# Substitutions in a minibinder against a Nocardiopsis DUF6247 family protein

The target is a DUF6247 family protein from Nocardiopsis, or possibly one domain of it, and the binder is an 88-residue minibinder.

Target sequence: MGEPLFDEPGRALIEQPPPNVAALRAAVAQIAPSRLPEFHSHLAEATTNAESTGSLAPIRAFTHHWSTVVAITRFPERESRLRELEAVVDSGSPDSRAAIKEIQALLAQAETDAGL

Starting binder: MSLRRKPEKILERFSAGSSKEAAEYLLEIIEEYGDDGEFPYDKIKPAIEENEELSEEIKEEALDIARYLNWRFFSSSSSSSSKKKKKK

Here is the predicted structure of the unmutated complex.
């Protein structure tokens, strides 16, 4: 069961949710529940920053970021590839710069898919 | 588990490895902007691009690393000047 993902249409675990807190929370709870503590920590930060500045910009940054996260994670092959690339960077490998460029490409595609 | 630590720890690995010069520069910039564990990409990116002392190779490396750290250490701080750019 460790085979790489195949190119199959409709392999998304869920539809891309709209970029609001409640929809993103539900999506994370369904496809990546282990990340809920991180989600809640980022939401608390965004709320605190919005209060400090009197601006909704921190909330928009939060929903933008987590919409991107969900756009990747809802495809298991994208999530797996991202994790591989992050491990390359974390190791300090000579391949880290190439890994970073591929991560950037994955993120750009995810933002497009999320309508951002 | 992805790295959600301070960006300095990742930069220290790069400064000990293949991207030493770029990583050392980024560490200096972060210290200059009074980093509180936050990665101020909106200030760092123009600082790199406007720097006349760095070679283009080092600037490219620094920008690649900075974009990665911006993703890894997501921050909703209002000190960011990020505006959504609308395409027509």
């Amino acid at each position: 069961m460790g085979e790489p993902l195949f190119d199959e249409p409709g392999r998304a675990l869920i539809e891309q949710p709209p970029p609001n807190v409640a929809a993103l929370r539900a999506a994370v709870a369904q496809i990546a529940p282990s990340r809920l503590p991180e989600f809640h920590s980022h939401l608390a930060e965004a709320t605190t920053n919005a209060e400090s500045t009197g601006s909704l910009a921190p909330i928009r940054a939060f929903t933008h970021h987590w919409s991107t996260v969900v756009a990747i994670t809802r495809f298991p092959e994208r999530e797996s590839r991202l994790r591989e690339l992050e491990a390359v960077v974390d190791s300090g490998s000579p391949d880290s710069r190439a890994a970073i460029k591929e991560i950037q490409a994955l993120l750009a595609q995810a933002e497009t898919d999320a309508g951002l | 588990m992805s790295l959600r630590r301070k960006p300095e720890k990742i930069l220290e690995r790069f400064s000990a490895g293949s991207s030493k010069e770029a990583a050392e520069y980024l560490l200096e910039i972060i210290e200059e902007y009074g980093d509180d564990g936050e990665f101020p990409y909106d200030k760092i990116k123009p600082a790199i691009e406007e720097n006349e002392e760095l070679s283009e190779e080092i600037k490219e490396e620094a920008l690649d690393i900075a974009r990665y750290l911006n993703w890894r250490f997501f921050s909703s701080s209002s000190s960011s000047s990020s505006k959504k750019k609308k395409k027509k």

The site is largely helical. The binder's fourth helix initially lies across a nonpolar surface that includes target Val69, Val89, Ile100, Ile103 and Leu107, bordered by charged residues such as Glu86, Asp90, Arg97 and Lys101. All structures and outcomes described here are computed predictions, not experimental measurements. Each round alters the parent, meaning the best design so far, and substitutions always refer to the binder.

Round 1. With R67F/Y68K/W71Y, predicted binding deteriorates versus the parent, here the starting design. The binder adopts a different pose. Phe67 gives up arginine's hydrogen bond to target Gln104 while gaining nonpolar contact, and Lys68 retains target Ile100 but loses Val89 and Ile103. Tyr71 still hydrogen-bonds to target Glu86, yet leaves the pocket around His65, Val69 and Leu82 that tryptophan fills. Poorer coverage of this nonpolar surface is a likely cost.

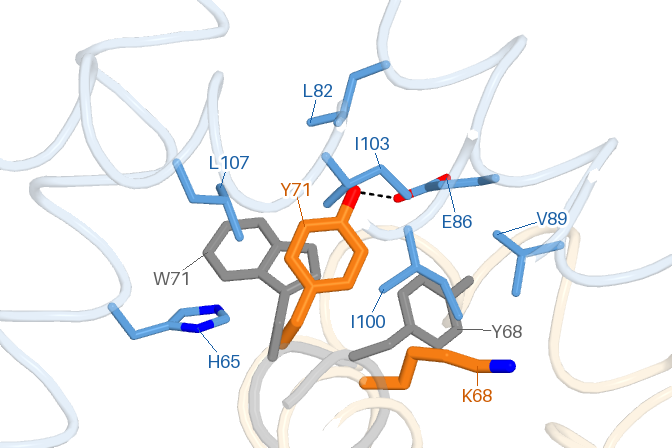
W71Y and Y68K near target His65, Glu86, Ile100 and Leu107, with old side chains in gray, new ones in orange and target residues in blue. In every panel, a dashed line is a polar contact in that particular model; the discussion ignores those that don't recur across predictions.

Round 2. Provided S18L/E61Y/S76Y/S78L is present, the binder's hold is predicted to loosen. Tyr61 lies against target Arg97 and Ile100 but cannot form glutamate's salt bridge. Tyr76 loses serine's hydrogen bond to the target Ala46 backbone, and neither loop leucine finds a lasting partner. As the binder shifts, the added bulk apparently fails to repay the lost polar bonds.

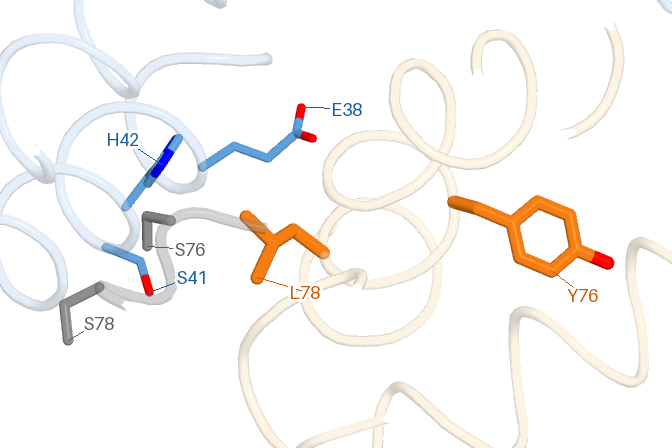
S76Y and S78L near target Glu38, Ser41 and His42, with the old binder laid onto the new pose.

Round 3. Judged against the parent, the F14Q/D64E variant has a firmer modelled hold and becomes the new parent. In the first helix, Gln14 replaces phenylalanine's nonpolar contacts with hydrogen bonds to target Ser96 and the Val89 backbone. Glu64, longer than aspartate by a methylene group, forms salt bridges with both target Arg97 and Lys101, although binder Glu60 loses its bridge to Lys101. Either substitution could account for the gain.

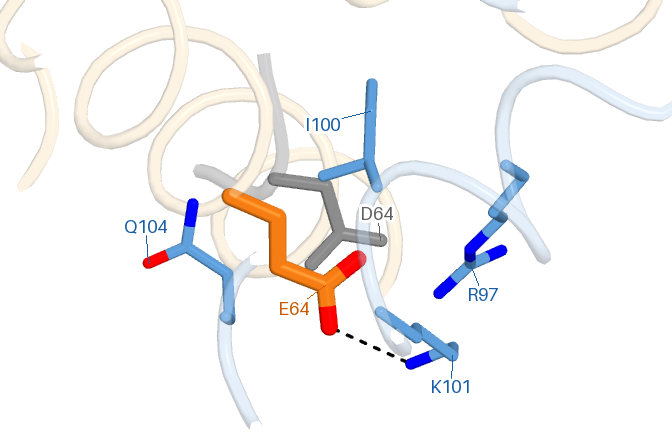
D64E beside target Arg97, Ile100, Lys101 and Gln104.

Round 4. The S75D/S76V/S80I variant roughly ties with the parent on predicted affinity and is not kept. At the end of the fourth helix, Asp75 turns a hydrogen bond with target Glu45 into a close approach of like charges. Val76 and Ile80 add contact with target Glu45 and Asn49, respectively, while binder Glu64 loses its bridge to Arg97. The gains and losses may cancel.

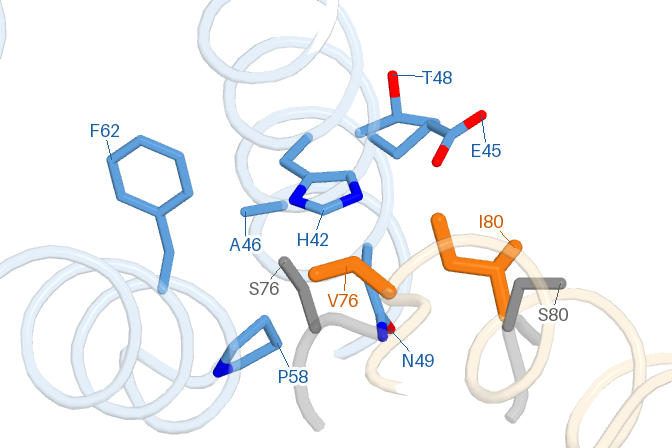
S76V and S80I near target Glu45, Ala46 and Asn49.

Round 5. Assuming the binder acquires Q14I/E57F/F74L/S77H, the complex is expected to be less stable. Ile14 cannot make glutamine's side-chain hydrogen bonds and only grazes the target. Leu74 keeps target His42 and His65 but lacks phenylalanine's reach to Ala61 and Phe62, and binder Trp71 loses its bond to Glu86. New contacts from Phe57 to target Arg97 and from His77 to Glu45 seem insufficient compensation.

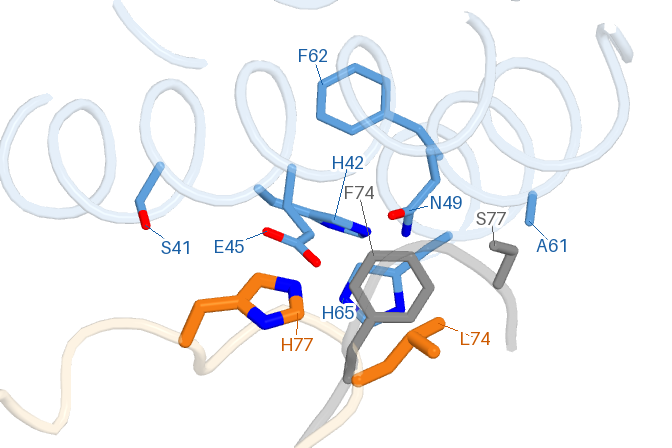
F74L and S77H near target His42, Glu45, Phe62 and His65.

Round 6. The Q14V/W71I/S78Y change sharply decreases predicted affinity. No reliable binding arrangement emerges, so only the parent's contacts can guide interpretation. Valine cannot reproduce the hydrogen bonds of Gln14, and isoleucine is probably too small for the pocket that Trp71 occupies between target His65, Val69 and Leu107. Ser78 has no stable contact to lose.

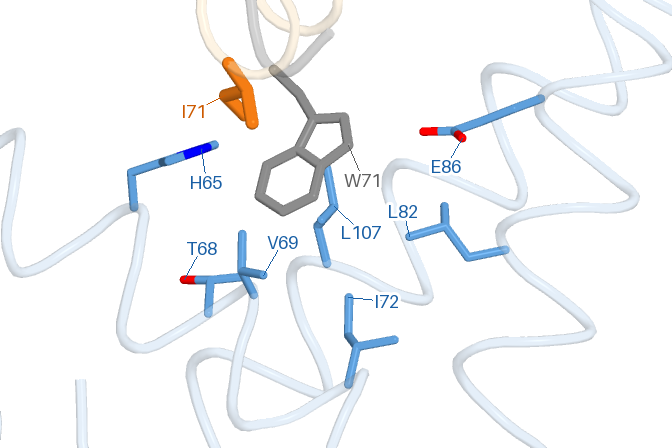
W71I with target His65, Val69, Glu86 and Leu107.

Round 7. With E60W/Y68M/F74P/S81G, predicted binding deteriorates severely, and the binder's placement is again uncertain. Methionine removes the Tyr68 ring, which covers target Val89, Ile100 and Ile103, along with its hydrogen bond to Asp90. Proline removes the ring at position 74 and may distort the fourth helix. Glu60 and Ser81 have little or no target contact in the parent.

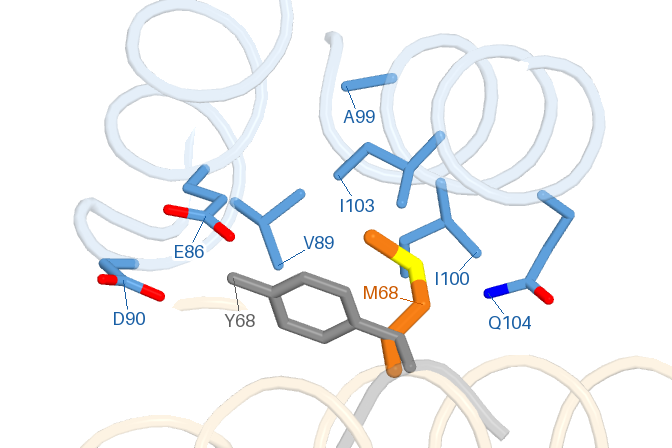
Y68M near target Val89, Asp90, Ile100 and Ile103, with the variant laid onto the earlier design's pose.

Round 8. Provided L27K/W71F/R72K/F74Y is present, the modelled hold tightens, and this variant becomes the parent. Phe71 loses tryptophan's hydrogen bond but sits against target His65, Val69, Leu82 and Leu107. Lys72 pairs with target Glu86 where arginine pairs with Asp90, Tyr74 keeps both target histidines, and Lys27 stays off the interface. The binder also resettles, bringing its loop residue Glu38 into a hydrogen bond with target Asn49. The benefit may lie in this overall fit.

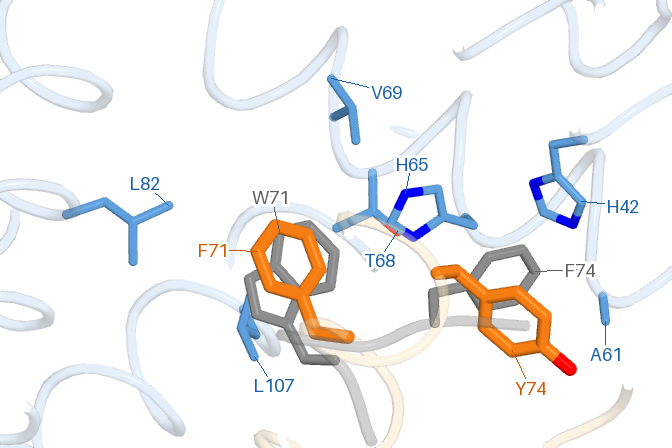
W71F and F74Y among target His42, His65, Val69, Leu82 and Leu107.

Round 9. Judged against the parent, the R67K/F71N/Y74E variant's predicted hold is far looser. Of the former pocket contacts, the small, polar Asn71 retains only target Leu107, while Glu74 loses His65. Lys67 lacks arginine's salt bridge to target Glu111, and the displaced binder loses its Glu38 bond to Asn49. Removing both aromatic rings is the most plausible cause.

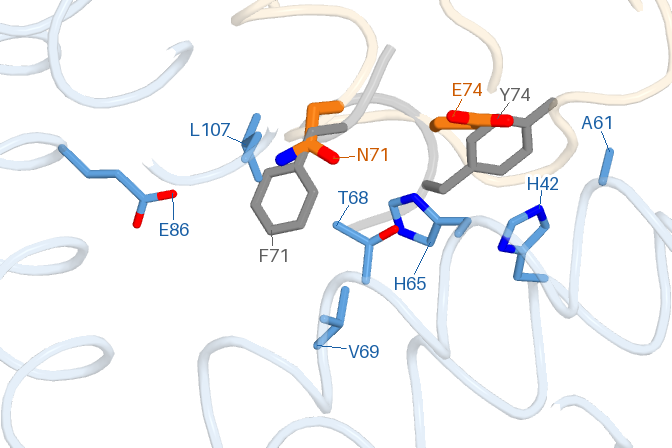
F71N and Y74E near target His42, His65, Val69 and Leu107.

Round 10. The E38D/D42E/R67K/K72R variant loses to the parent on predicted affinity. The shorter Asp38 no longer reaches target Asn49 or Pro58, and Glu42, like its predecessor, makes no lasting contact. Lys67 preserves the bridge to target Glu111 but loses Gln104 and Ala108, while Arg72 switches from target Glu86 back to Asp90. The lost loop contact is a reasonable suspect, though it is not isolated.

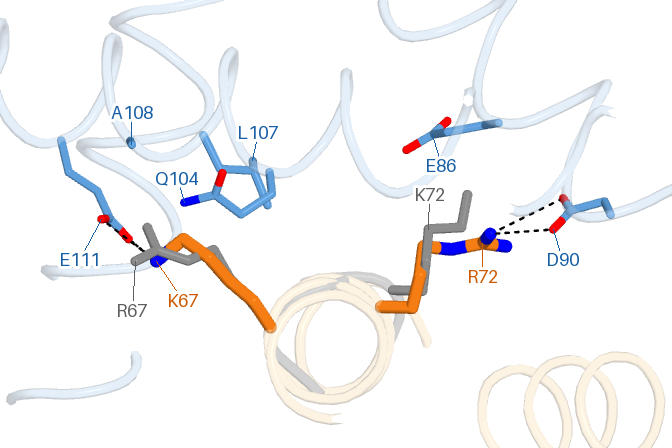
R67K and K72R near target Glu86, Asp90, Leu107 and Glu111.

Round 11. Assuming the binder acquires R67K/S75E/S78A, the computed complex is more stable, and these substitutions are carried forward. Lys67 reproduces arginine's contacts, and Ala78 forfeits a hydrogen bond to target Ser41. Glu75 replaces a marginal serine contact with salt bridges to target Arg35 and Arg83, despite lying near Glu86. These bridges offer the likeliest explanation, since R67K also occurs in variants that fare worse.

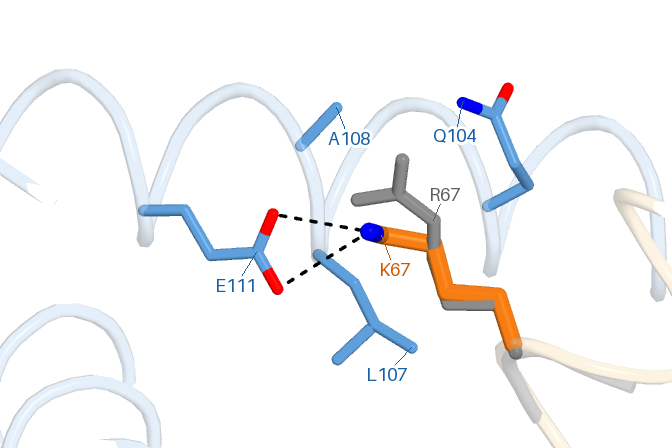
R67K beside target Gln104, Leu107, Ala108 and Glu111.

Round 12. The S19H/S82A change decreases the binder's predicted affinity. In a loop, His19 rests against target Arg97, which serine only brushes, while position 82 remains away from the target. Binder Glu61 loses packing against Arg97 and Glu64 loses its salt bridge there, so histidine may compete with more useful partners.

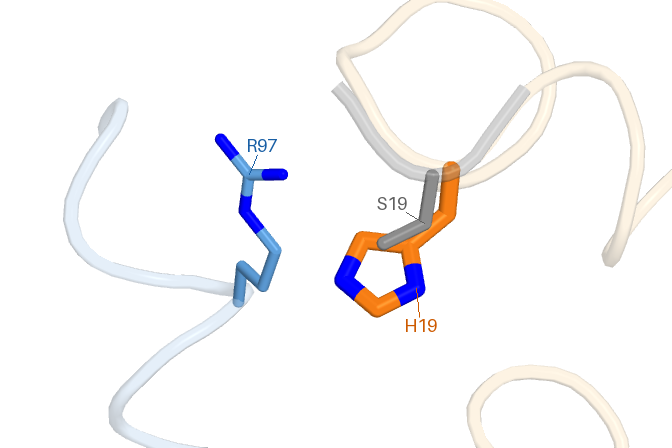
S19H beside target Arg97.

Round 13. With S19H/S76E/S81L, modelled binding deteriorates versus the parent. His19 meets target Arg97 and Ile100, Leu81 touches Glu45, and Glu76 finds no partner. The same Glu61 and Glu64 interactions with target Arg97 disappear, and a new bridge to it from binder Glu57 apparently does not make up for them.

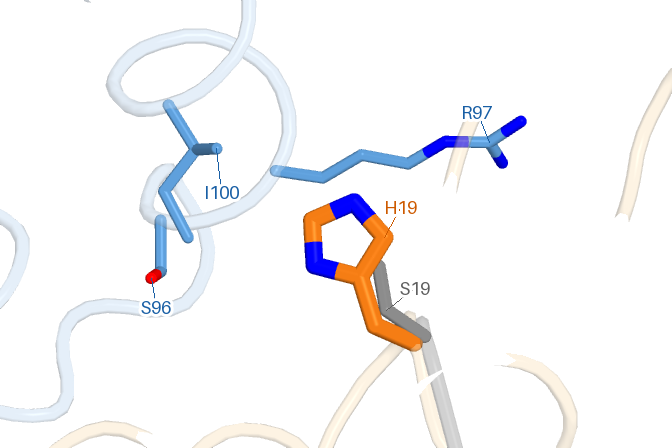
S19H near target Ser96, Arg97 and Ile100.

Round 14. Provided S19H/E38L is present, the hold is expected to loosen. Leu38 contacts target Ala57 and Pro58 but cannot hydrogen-bond to Asn49. His19 lies against target Ser96, Arg97 and Ile100, this time without displacing the binder's glutamates. Competition for Arg97 therefore cannot explain every histidine variant, and the lost Asn49 bond may matter here.

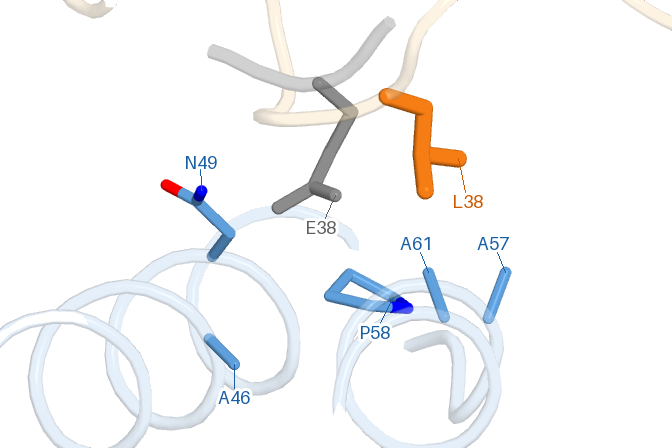
E38L near target Asn49, Ala57 and Pro58.

Round 15. Judged against the parent, the R4K/R13K/E38D/S79A variant's computed hold is looser. Lys13 preserves arginine's hydrogen bond to the target Asp90 backbone, but Lys4 loses the salt bridge to Glu45. Asp38 only skims target Asn49 and Pro58, and Ala79 gives up a faint contact with Ser41. Keeping the charge while shortening the side chain appears inadequate at positions 4 and 38.

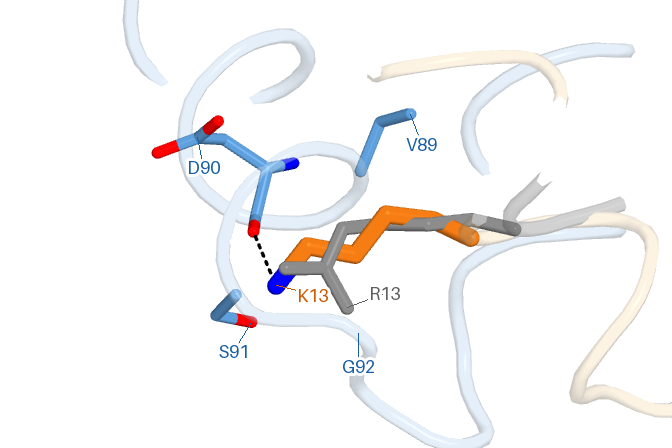
R13K beside target Val89, Asp90, Ser91 and Gly92.

Round 16. The S19H/G37N/S81L variant loses heavily on predicted affinity. His19 again meets target Arg97, and Leu81 touches Ser41. Replacing Gly37 removes its backbone hydrogen bond to target Asn49, and neighboring Glu38 loses both Asn49 and Pro58. Glycine may permit a loop conformation that holds both residues against the target.

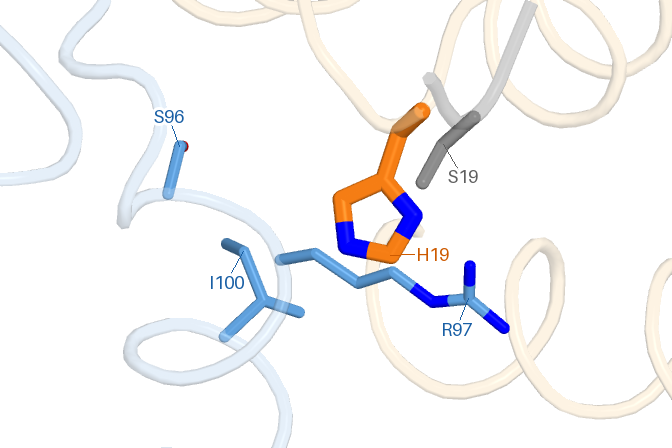
S19H with target Ser96, Arg97 and Ile100.

Round 17. Assuming the binder acquires D36Q/S79K, the complex is predicted to be about as stable as before, and the parent is retained. Gln36 grazes target Asn49 just as aspartate does, and Lys79 loses only a slight contact with Ser41. Both positions are peripheral, which probably explains their tolerance of altered charge.

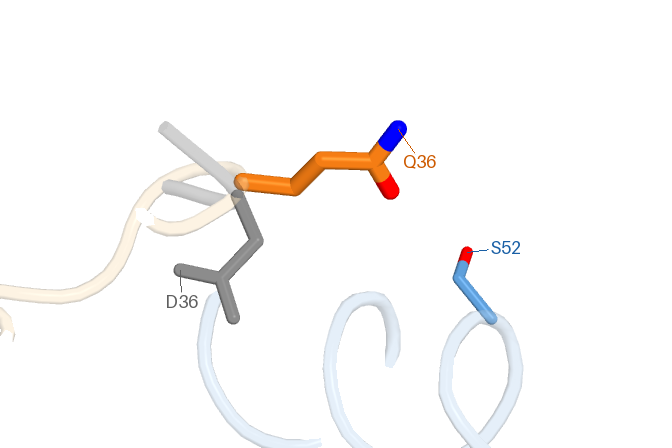
D36Q near target Ser52.

Round 18. The K9L/F71Y/K72L change decreases modelled affinity. Tyr71 keeps target His65 and Leu107 but loses Val69 and Leu82, suggesting that a hydroxyl group suits this pocket poorly. Leu72 relieves lysine's proximity to target Arg83 but sacrifices the Glu86 bridge, and position 9 remains out of contact. The binder also moves, separating Arg4 from target Glu45 and Arg13 from Asp90.

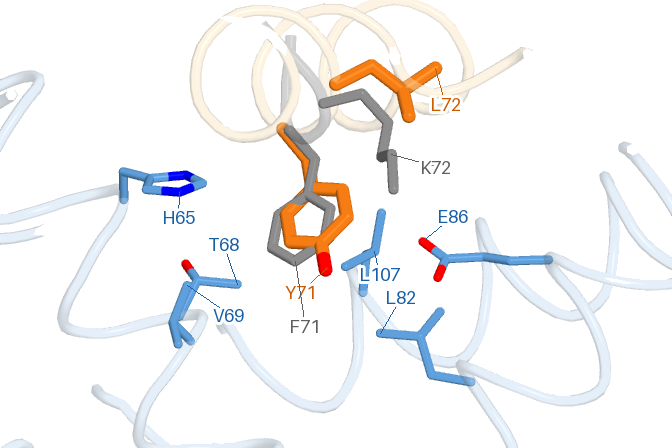
F71Y and K72L near target Val69, Leu82, Glu86 and Leu107.

Round 19. With R4E/D36A/E38D/E64K, predicted binding deteriorates greatly. Charge reversal removes the salt bridges from position 4 to target Glu45 and from position 64 to Arg97 and Lys101, and binder Glu60 also loses Lys101. Ala36 and Asp38 make no lasting contact. Placing lysine against this basic patch probably compounds the losses.

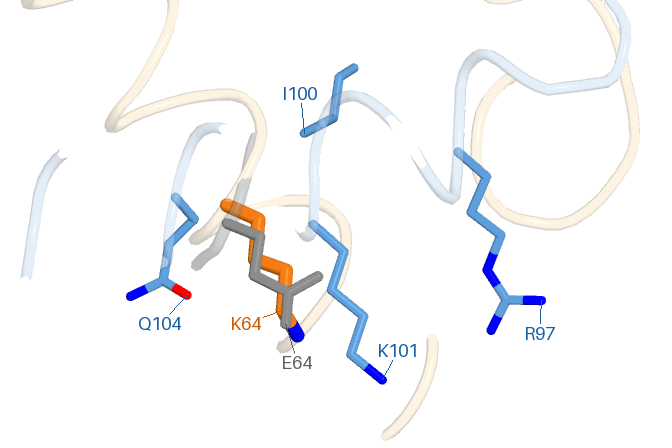
E64K beside target Arg97, Ile100, Lys101 and Gln104.

The best design overall comes from round 11 and carries F14Q/L27K/D64E/R67K/W71F/R72K/F74Y/S75E/S78A. It is predicted to bind far better than the starting design, with a confidently modelled interface.

Final binder: MSLRRKPEKILERQSAGSSKEAAEYLKEIIEEYGDDGEFPYDKIKPAIEENEELSEEIKEEALEIAKYLNFKFYESSASSSSKKKKKK

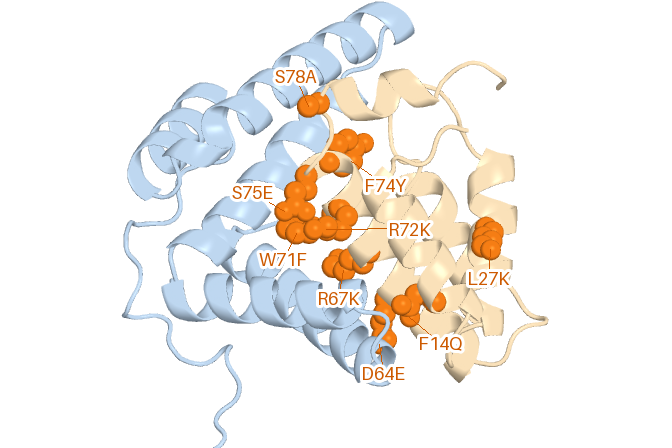
The whole final complex, with the target in pale blue, the binder in pale orange and side chains that differ from the start as orange spheres.

Because substitutions are always made together, individual preferences remain inferences. The predictions favor an aromatic core on the binder's fourth helix: Tyr68 against target Val89 and Ile103, Phe71 in the pocket formed by His65, Val69, Leu82 and Leu107, and Tyr74 against His42 and His65. Around this core, they favor complementary charges, with glutamates at 60, 61 and 64 facing target Arg97 and Lys101, Glu75 facing Arg35 and Arg83, and lysines at 67 and 72 facing Glu111 and Glu86, respectively.

At the edges, the favored binder presents Arg4 to target Glu45, Arg13 to the Asp90 backbone, Gln14 to Ser96, and Gly37 and Glu38 to Asn49. The predictions weigh against nonaromatic residues in the core, tyrosine at 71, histidine at 19, shorter or nonpolar residues at 38, replacement of Gly37, and charge reversal at 4 or 64.